# Sequence changes in a nanobody against a Labrys DUF306 protein

The target was a DUF306 domain-containing protein from Labrys.

Target sequence: MRVLRSLALAALSAVTLTSCSMFGSVPPNNVPPTLPKPMDSKASRPFPMNRTFAAISYKDQQFKDDRPTILVSDSYRGTGFSACNNWSATIIPRADQRMAIGPVAISKRKCADRLMHNEQVFLFVMRTSTDWSYDGYTLTLRGPYGEMKFQPAA

Starting nanobody, numbered sequentially along the chain: QVQLQESGGGLVQAGGSLRLSCTTSGFWKGPIVISWFRQAPGEEREFVGAISELGGRTDYADSVKGRFTISRDNAKNTFYLQMNSLKTEDTAVYYCAAGVPLSLGDSRPEQYLFWGQGTQVTVSS

Folding the sequences together gives this model.
């Protein structure tokens, strides 16, 4: 019994191993990306308007030399660098840690394929974000495609 | 919601060829990377290869490079894994997966958000 020999007999330890990788524990094709519930609004500082933040990570991946940026003005104008181009969008961060991001406008420079891909990922994940949190230093945006973390630009 | 469905698995002799299909459904716009993974019994999922929407670039695991080819049929929302020169070591359940990793060849399954249910490939000697 491939799945259950060591798993059934070792329910103490092998069951925990198989719950991560085996039949029935294999990620089903119906597991949608699900955001963790936003942190309690009492634990989050207000959205950091009028400050430039640089993207430091997307999920477990680090942005390196081409860090995208975001600045949201008091008039809800979002702007920044997206690894190759400059972008803008209306961004409305709500006090309940929800957010709305409008259509993104982007300049039309062409860069190396690696940078164009990073730009596309940044813009796609950012524009599909629905929730935010800010602990006073790290700004986090969350959406169905994972979370992106930002820190003040130097 | 995006769904993926693999097909084309089966029994094949070593040295033979097989083509797997991954059909996507649902509306999907974005910088999507479609990848193939495989899992032999008792093993973790192993990255096989990926294709990006941008320019159709591909990347492959060293163990299959030169033998496997990923391609796309835009008209049918279908992606293919052509497997040539099959070895008994290629026996596994094959999955197609989709996500938006920063690196095209990201081999970590958690970077892929949508998964098919898998199709069995058995290579006999």
């Amino acid at each position: 019994m491939r799945v259950l020999r060591s798993l059934a007999l070792a329910a103490l330890s092998a069951v925990t191993l198989t719950s991560c990788s085996m039949f029935g524990s294999v990620p089903p094709n119906n597991v949608p990306p699900t955001l963790p519930k936003p942190m309690d609004s009492k634990a989050s500082r207000p959205f950091p308007m009028n400050r430039t933040f640089a993207a430091i990570s997307y999920k477990d991946q680090q942005f390196k030399d081409d860090r995208p940026t975001i600045l949201v003005s008091d008039s809800y104008r979002g702007t920044g660098f997206s690894a190759c181009n400059n972008w803008s969008a209306t961004i409305i961060p709500r006090a309940d840690q929800r957010m709305a991001i409008g259509p993104v406008a982007i300049s039309k420079r062409k860069c190396a394929d690696r940078l164009m891909h990073n730009e596309q990922v940044f813009l796609f994940v950012m524009r599909t974000s629905t929730d935010w949190s800010y602990d006073g230093y790290t700004l986090t945006l969350r959406g169905p495609y994972g979370e992106m973390k930002f820190q003040p630009a130097a | 919601q995006v769904q993926l469905q693999e097909s084309g698995g089966g029994l094949v002799q070593a040295g033979g060829s097989l083509r797997l299909s991954c059909t996507t459904s649902g509306f999907w716009k974005g910088p999507i990377v479609i990848s193939w993974f495989r899992q032999a019994p008792g093993e973790e999922r192993e990255f096989v290869g990926a294709i990006s929407e941008l320019g159709g670039r591909t990347d492959y695991a060293d163990s299959v490079k030169g033998r496997f080819t990923i391609s796309r049929d835009n008209a049918k929302n279908t992606f293919y894994l052509q497997m040539n020169s099959l070895k008994t070591e290629d026996t596994a359940v094959y999955y197609c997966a989709a996500g938006v990793p920063l690196s095209l060849g990201d081999s970590r399954p958690e970077q892929y958000l949508f998964w098919g249910q898998g199709t069995q490939v058995t290579v006999s000697s």

All structures and outcomes here were computed, and none was measured.

## Leu102Gly and Gln111Lys

Combining Leu102Gly with Gln111Lys greatly reduced predicted binding relative to the starting template. In CDR3, Leu102 had nestled among target residues Tyr58, Gln61, Phe63, Asn118 and Val121, while Gln111 hydrogen-bonded to target Gln61. The mutant could not be placed reliably on the target. Losing the leucine's packing was a plausible cause, although the lysine may have contributed.

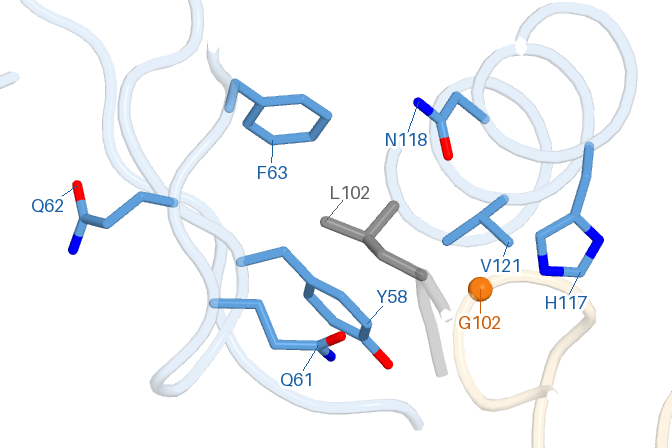
Leu102Gly laid onto the template's pose near target Tyr58, Phe63 and Val121, with the old side chain gray, the new residue orange and target residues blue. These views use one predicted model apiece and draw its polar contacts as dashes; some don't hold up in repeat predictions, and the text doesn't count them.

## Leu102Asn

Leu102Asn alone was computed to be highly unfavorable, and no dependable binding mode emerged. Asparagine is close to leucine in size, but its amide is costly to bury, which suggested that this site needed hydrophobic character as well as volume.

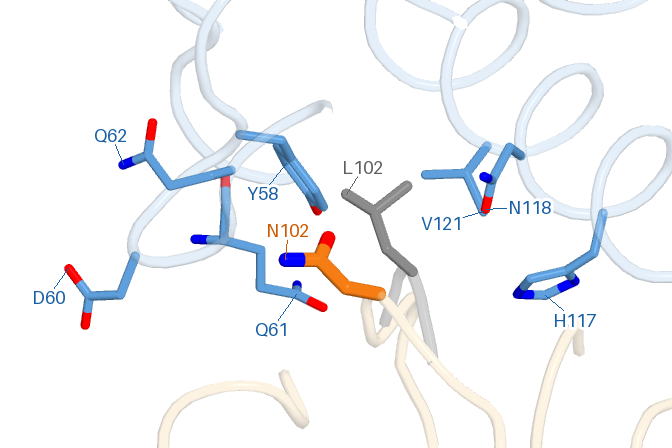
Leu102Asn superimposed on the template's pose, with target Tyr58, Gln61, Asn118 and Val121.

## Arg57Lys

Arg57Lys left predicted binding essentially unchanged and was not kept. The CDR2 arginine had rested against target Asp113, which the lysine only grazed. That contact apparently mattered little, despite the opposite charges.

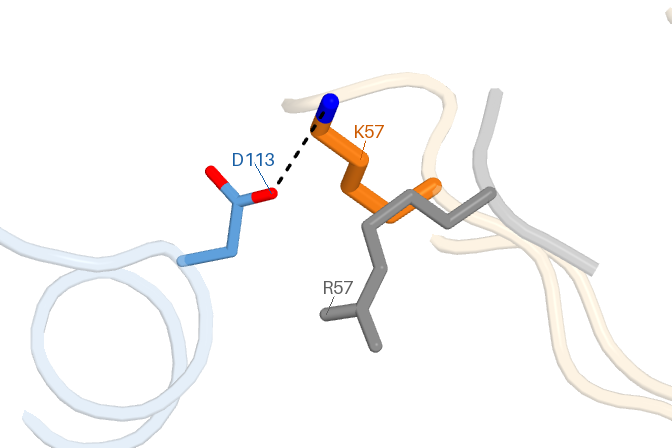
Arg57Lys beside target Asp113.

## Leu54Arg and Gln111Leu

The mutant with Leu54Arg and Gln111Leu was expected to be a stronger binder and became the template. In CDR2, position 54 traded packing against target Met116 for a glancing contact with Gln120. In CDR3, Leu111 gave up the hydrogen bond to target Gln61 but lay against both Gln61 and Lys59, whose methylene groups can suit a nonpolar neighbor. Binder Arg108 also gained a hydrogen bond to the target's Lys59 backbone. Neither change was tested alone, so the benefit belonged to the pair.

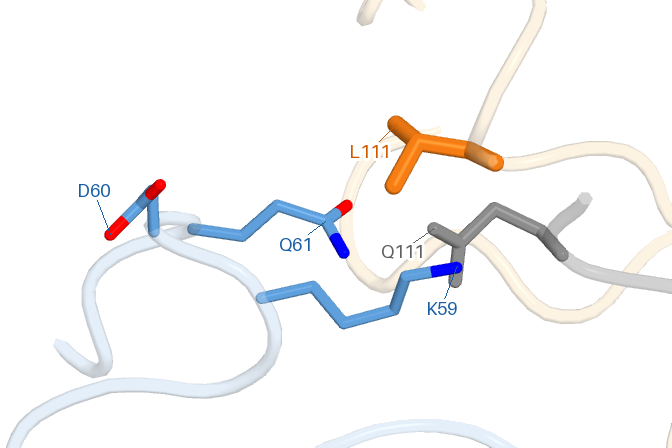
Gln111Leu next to target Lys59, Asp60 and Gln61.

## Arg57Gly

Predicted binding improved with Arg57Gly, which was carried forward. Glycine kept only a faint contact with target Asp113, and the nanobody shifted. Binder Ser52 gained a hydrogen bond to target His117, Arg54 a backbone hydrogen bond to target Gln120, and Phe114 packing against target Asn30. In exchange, binder Pro31 left target Val121, and binder Arg108 and Glu110 lost their hydrogen bonds to target Lys59.

Since lysine had made no difference, removing the long side chain or loosening the backbone may have let CDR2 settle better against the target helix.

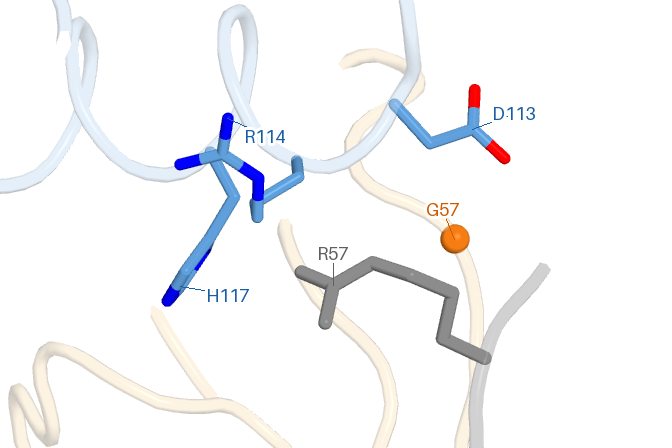
Arg57Gly facing target Asp113, Arg114 and His117.

## Ile32Met

Ile32Met, in CDR1, was computed to be unfavorable. Isoleucine had leaned on target Phe124, whereas methionine found no lasting partner. The nanobody moved, and its newly gained contacts through Ser52, Arg54 and Phe114 disappeared. The stiffer, branched isoleucine probably supported the loop better, and it stayed in the template.

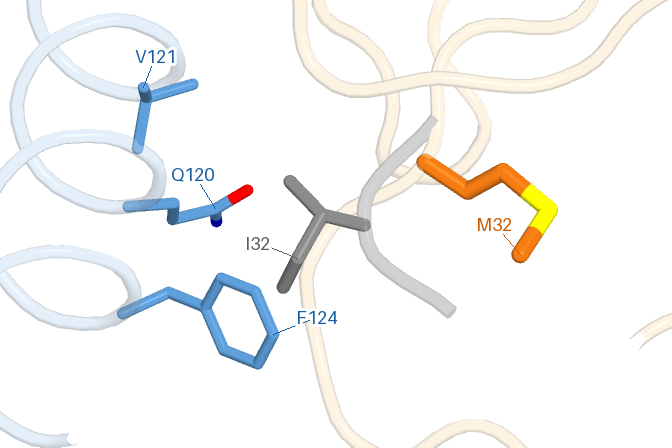
Ile32Met near target Gln120, Val121 and Phe124.

## Val100Leu and Leu102Arg

Together, Val100Leu and Leu102Arg sharply reduced predicted binding and were discarded. Val100 had covered target Val121 and Phe124, beside the site occupied by binder Leu102. The mutant's placement was too uncertain to assign new contacts. Putting a charge into this largely nonpolar patch was a likely problem, and the larger side chain at 100 could not be judged separately.

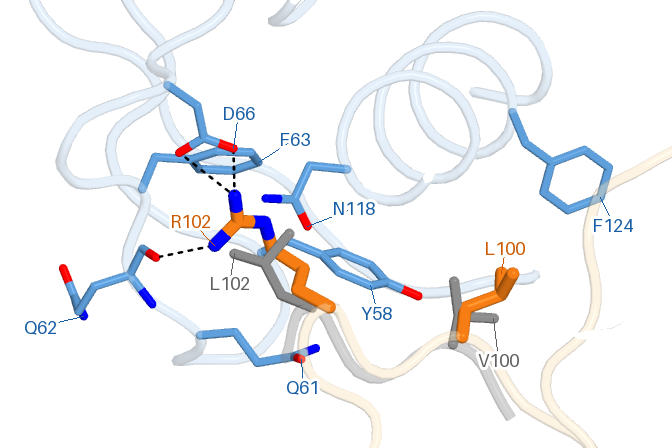
Val100Leu and Leu102Arg with target Tyr58, Phe63, Asn118 and Phe124.

## Leu104Tyr

With Leu104Tyr, the nanobody was expected to be a weaker binder, so leucine remained. Either side chain at this CDR3 position lay against target His117, but in the mutant binder Phe114 lost contact with target Pro33. The bulkier ring may have disturbed the loop, although the local contacts did not explain the result.

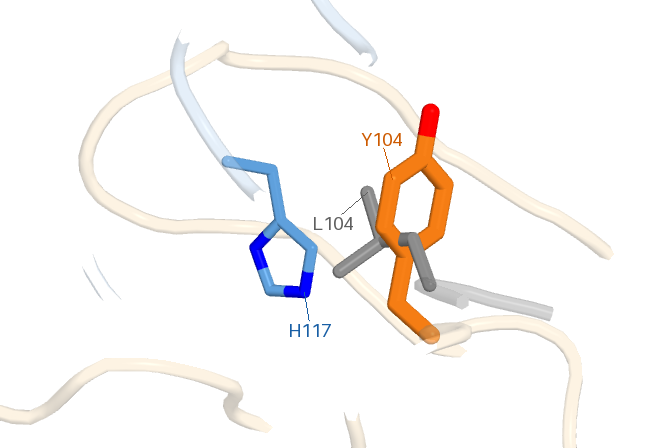
Leu104Tyr against target His117.

## Phe114Tyr

Phe114Tyr was computed to be roughly neutral and was not adopted. At the end of CDR3, phenylalanine had touched target Asn30 and Pro33, while tyrosine touched Pro32 and Pro33. Aromatic rings sit well against proline, so the two arrangements were probably of similar value.

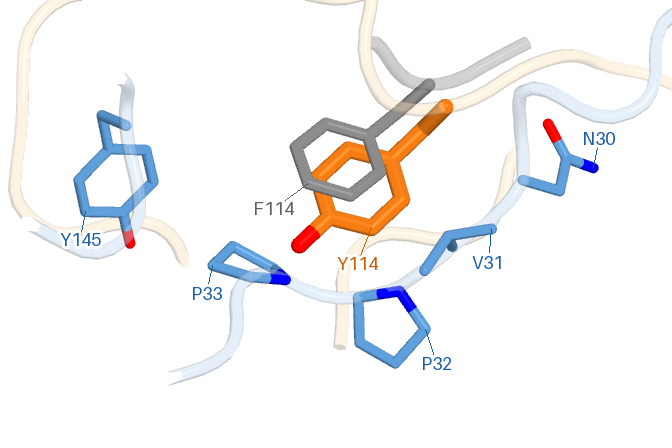
Phe114Tyr alongside target Asn30, Pro32 and Pro33.

## Arg108His

Arg108His greatly reduced predicted binding, and the template kept its arginine. This CDR3 residue had formed a salt bridge with target Asp60, whereas the shorter, mostly uncharged histidine made no persistent contact. In the shifted pose, binder Ser103 and Leu111 gained contacts with target Gln61 and Lys59, but binder Phe114 and Trp115 lost contacts along the target loop holding Asn30 and Pro33. The salt bridge therefore seemed to help orient the nanobody.

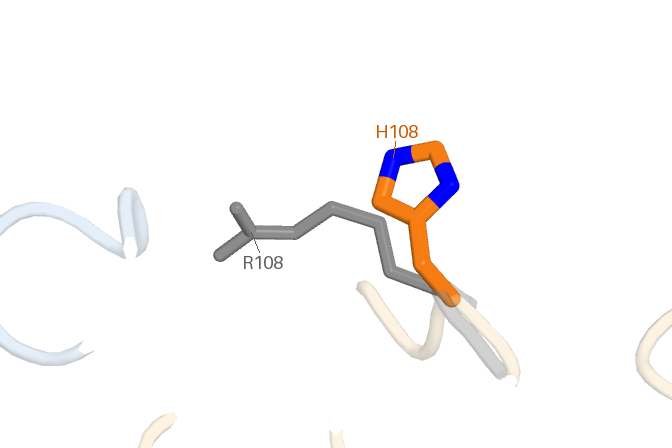
Arg108His with the template laid onto the mutant's pose and no target residue near enough to draw.

## Gly55Asp

Gly55Asp was computed to be strongly unfavorable and was dropped. The CDR2 glycine had only brushed target Asp113, Met116 and Gln120, and aspartate brought a negative charge close to that of Asp113. Binder Arg54 formed a salt bridge with target Asp113 but lost its backbone hydrogen bond to Gln120, and binder Ser52 lost its bond to target His117. Charge repulsion and the accompanying rearrangement likely outweighed the new contacts.

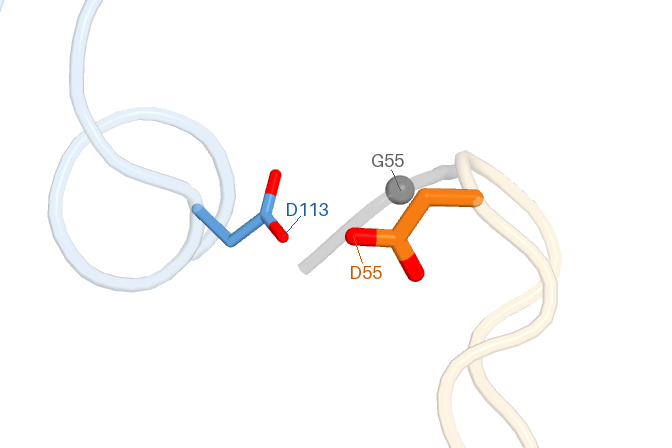
Gly55Asp next to target Asp113.

## Ile32Leu and Leu104Gln

A much weaker binder was expected from Ile32Leu plus Leu104Gln, and neither was retained. Ile32 and Leu104 had contacted the rings of target Phe124 and His117, respectively, but the mutant gave no trustworthy complex. Altered branching at 32, added polarity at 104, or both could have been responsible.

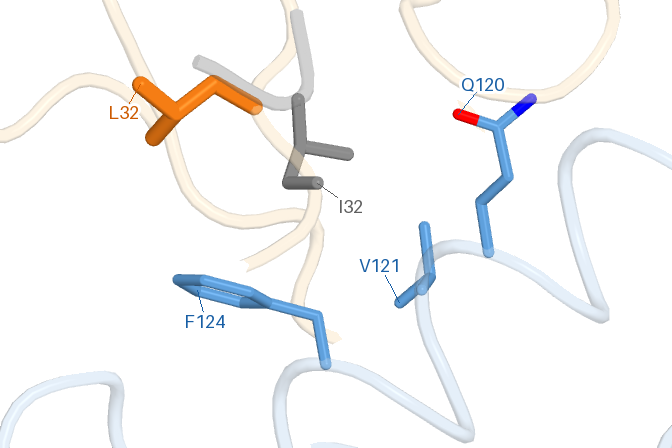
Ile32Leu overlaid on the template's pose near target Gln120, Val121 and Phe124.

## Arg54Leu and Leu104Gln

Predicted binding fell steeply with Arg54Leu and Leu104Gln, leaving the template as it was. Leu54 lacked the backbone hydrogen bond to target Gln120 and scarcely reached that residue, while Gln104 did not hold onto target His117. The pose changed, also separating binder Phe114 from target Asn30 and Pro33. Both mutants containing Gln104 fared badly, which cast suspicion on it without isolating its effect.

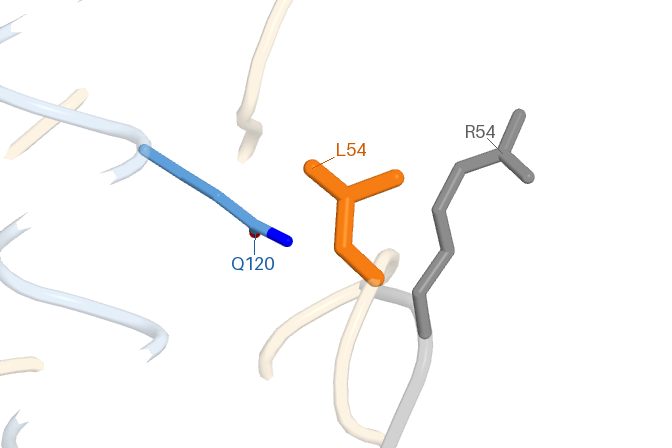
Arg54Leu near target Gln120, with the template laid onto the mutant's pose.

## Leu102Arg and Phe114Tyr

Pairing Leu102Arg with Phe114Tyr was computed to be very unfavorable, and the pair was set aside. Arg102 still contacted target Gln61 and Phe63 and hydrogen-bonded to Asn118, but the packing against Val121 was gone from this position. Tyr114 touched only target Pro33. Because Phe114Tyr alone had been neutral on this template, the arginine was the likely cause, presumably because a hydrogen bond could not repay the cost of burying its charge.

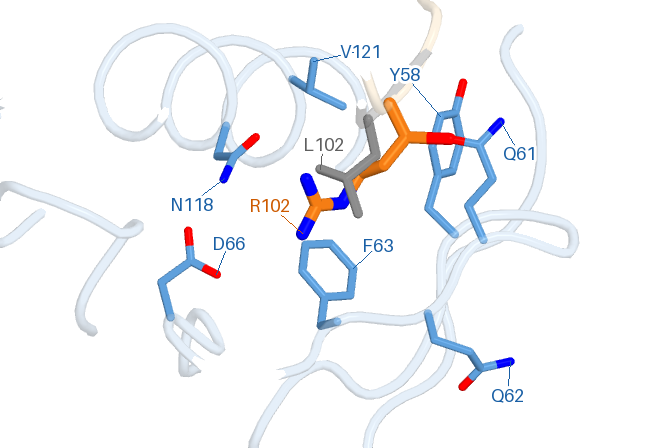
Leu102Arg among target Gln61, Phe63, Asn118 and Val121.

## Arg54Tyr and Leu104Ile

Arg54Tyr with Leu104Ile reduced predicted binding and was not carried forward. Tyr54 lay against target Met116 and Gln120 without the earlier backbone hydrogen bond, and Ile104 made only marginal contact with target His117. Binder Phe114 also came away from target Asn30 and Pro33. Leucine's shape may have mattered at 104, but either change could have caused the loss.

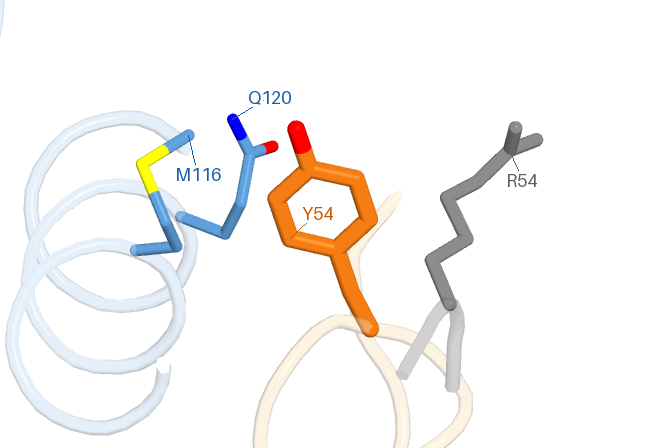
Arg54Tyr by target Met116 and Gln120, with the template superimposed on the mutant's pose.

## Pro101Ile and Phe114Leu

Pro101Ile and Phe114Leu were together computed to be favorable, and both were kept. Ile101 preserved the proline's backbone hydrogen bond to target His117, and Leu114 stayed against target Asn30 while giving up Pro33. Binder Ser103 gained a backbone hydrogen bond to target Gln61, although binder Val100, Leu111 and Trp115 lost contacts with target Val121, Gln61 and Asn30, respectively. Replacing proline may have relaxed CDR3, but the contacts did not clearly explain the gain or single out either change.

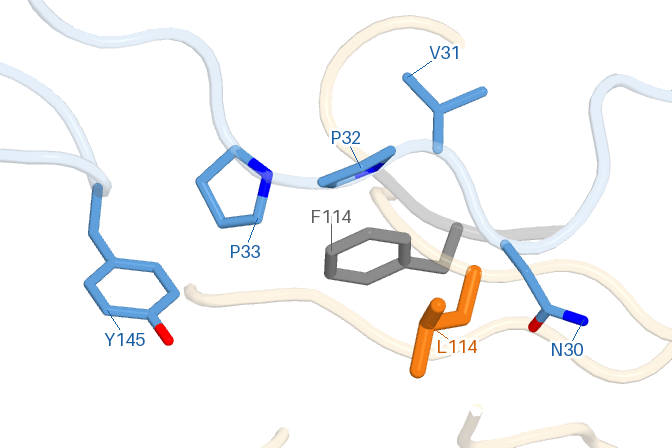
Phe114Leu beside target Asn30, Pro33 and Tyr145.

## The best design and what this target wants

The best design carried Leu54Arg, Arg57Gly, Pro101Ile, Gln111Leu and Phe114Leu. It had a confidently modelled interface and was expected to be a much stronger binder than the starting nanobody.

Final sequence: QVQLQESGGGLVQAGGSLRLSCTTSGFWKGPIVISWFRQAPGEEREFVGAISERGGGTDYADSVKGRFTISRDNAKNTFYLQMNSLKTEDTAVYYCAAGVILSLGDSRPELYLLWGQGTQVTVSS

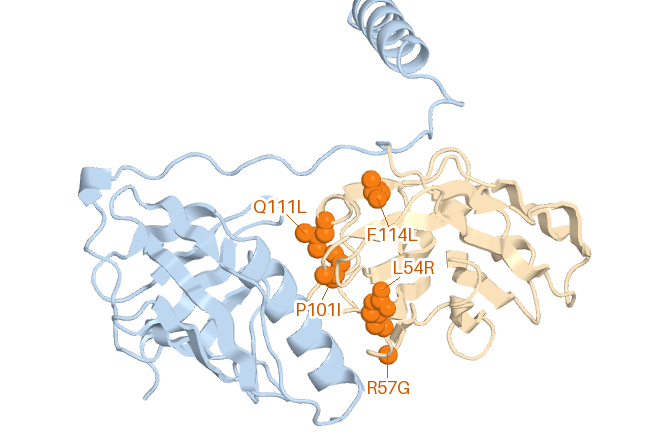
The whole final complex, with the target pale blue, the binder pale orange and side chains that differ from the start as orange spheres.

The predictions favored an interface built around CDR3, with leucine at 102 fitting among target Tyr58, Gln61, Phe63, Asn118 and Val121. Backbone hydrogen bonds from binder positions 101 to 103 tied the loop to target His117 and Gln61. Nonpolar side chains extended this core: Val100 against target Tyr58, Phe124 and Tyr145, Leu104 against target His117, and Leu113 against target Tyr145. At 108, the predictions favored arginine, which could reach target Asp60.

Outside CDR3, they favored keeping Ile32, glycines at 55 and 57, and the hydrogen bonds from Ser52 and the backbone of 54 to target His117 and Gln120. Binder position 114 was more permissive, accepting phenylalanine, tyrosine or, alongside Ile101, leucine. Together with Trp115 and the nanobody's N-terminus, it met the target's proline-rich loop.

The clearest things to avoid were a polar or charged residue at 102, an acid at 55 beside target Asp113, and loss of the salt bridge from 108. Every mutant that replaced Ile32 or Leu104 also had reduced predicted binding, even when the replacement was hydrophobic, although several of those carried a second change.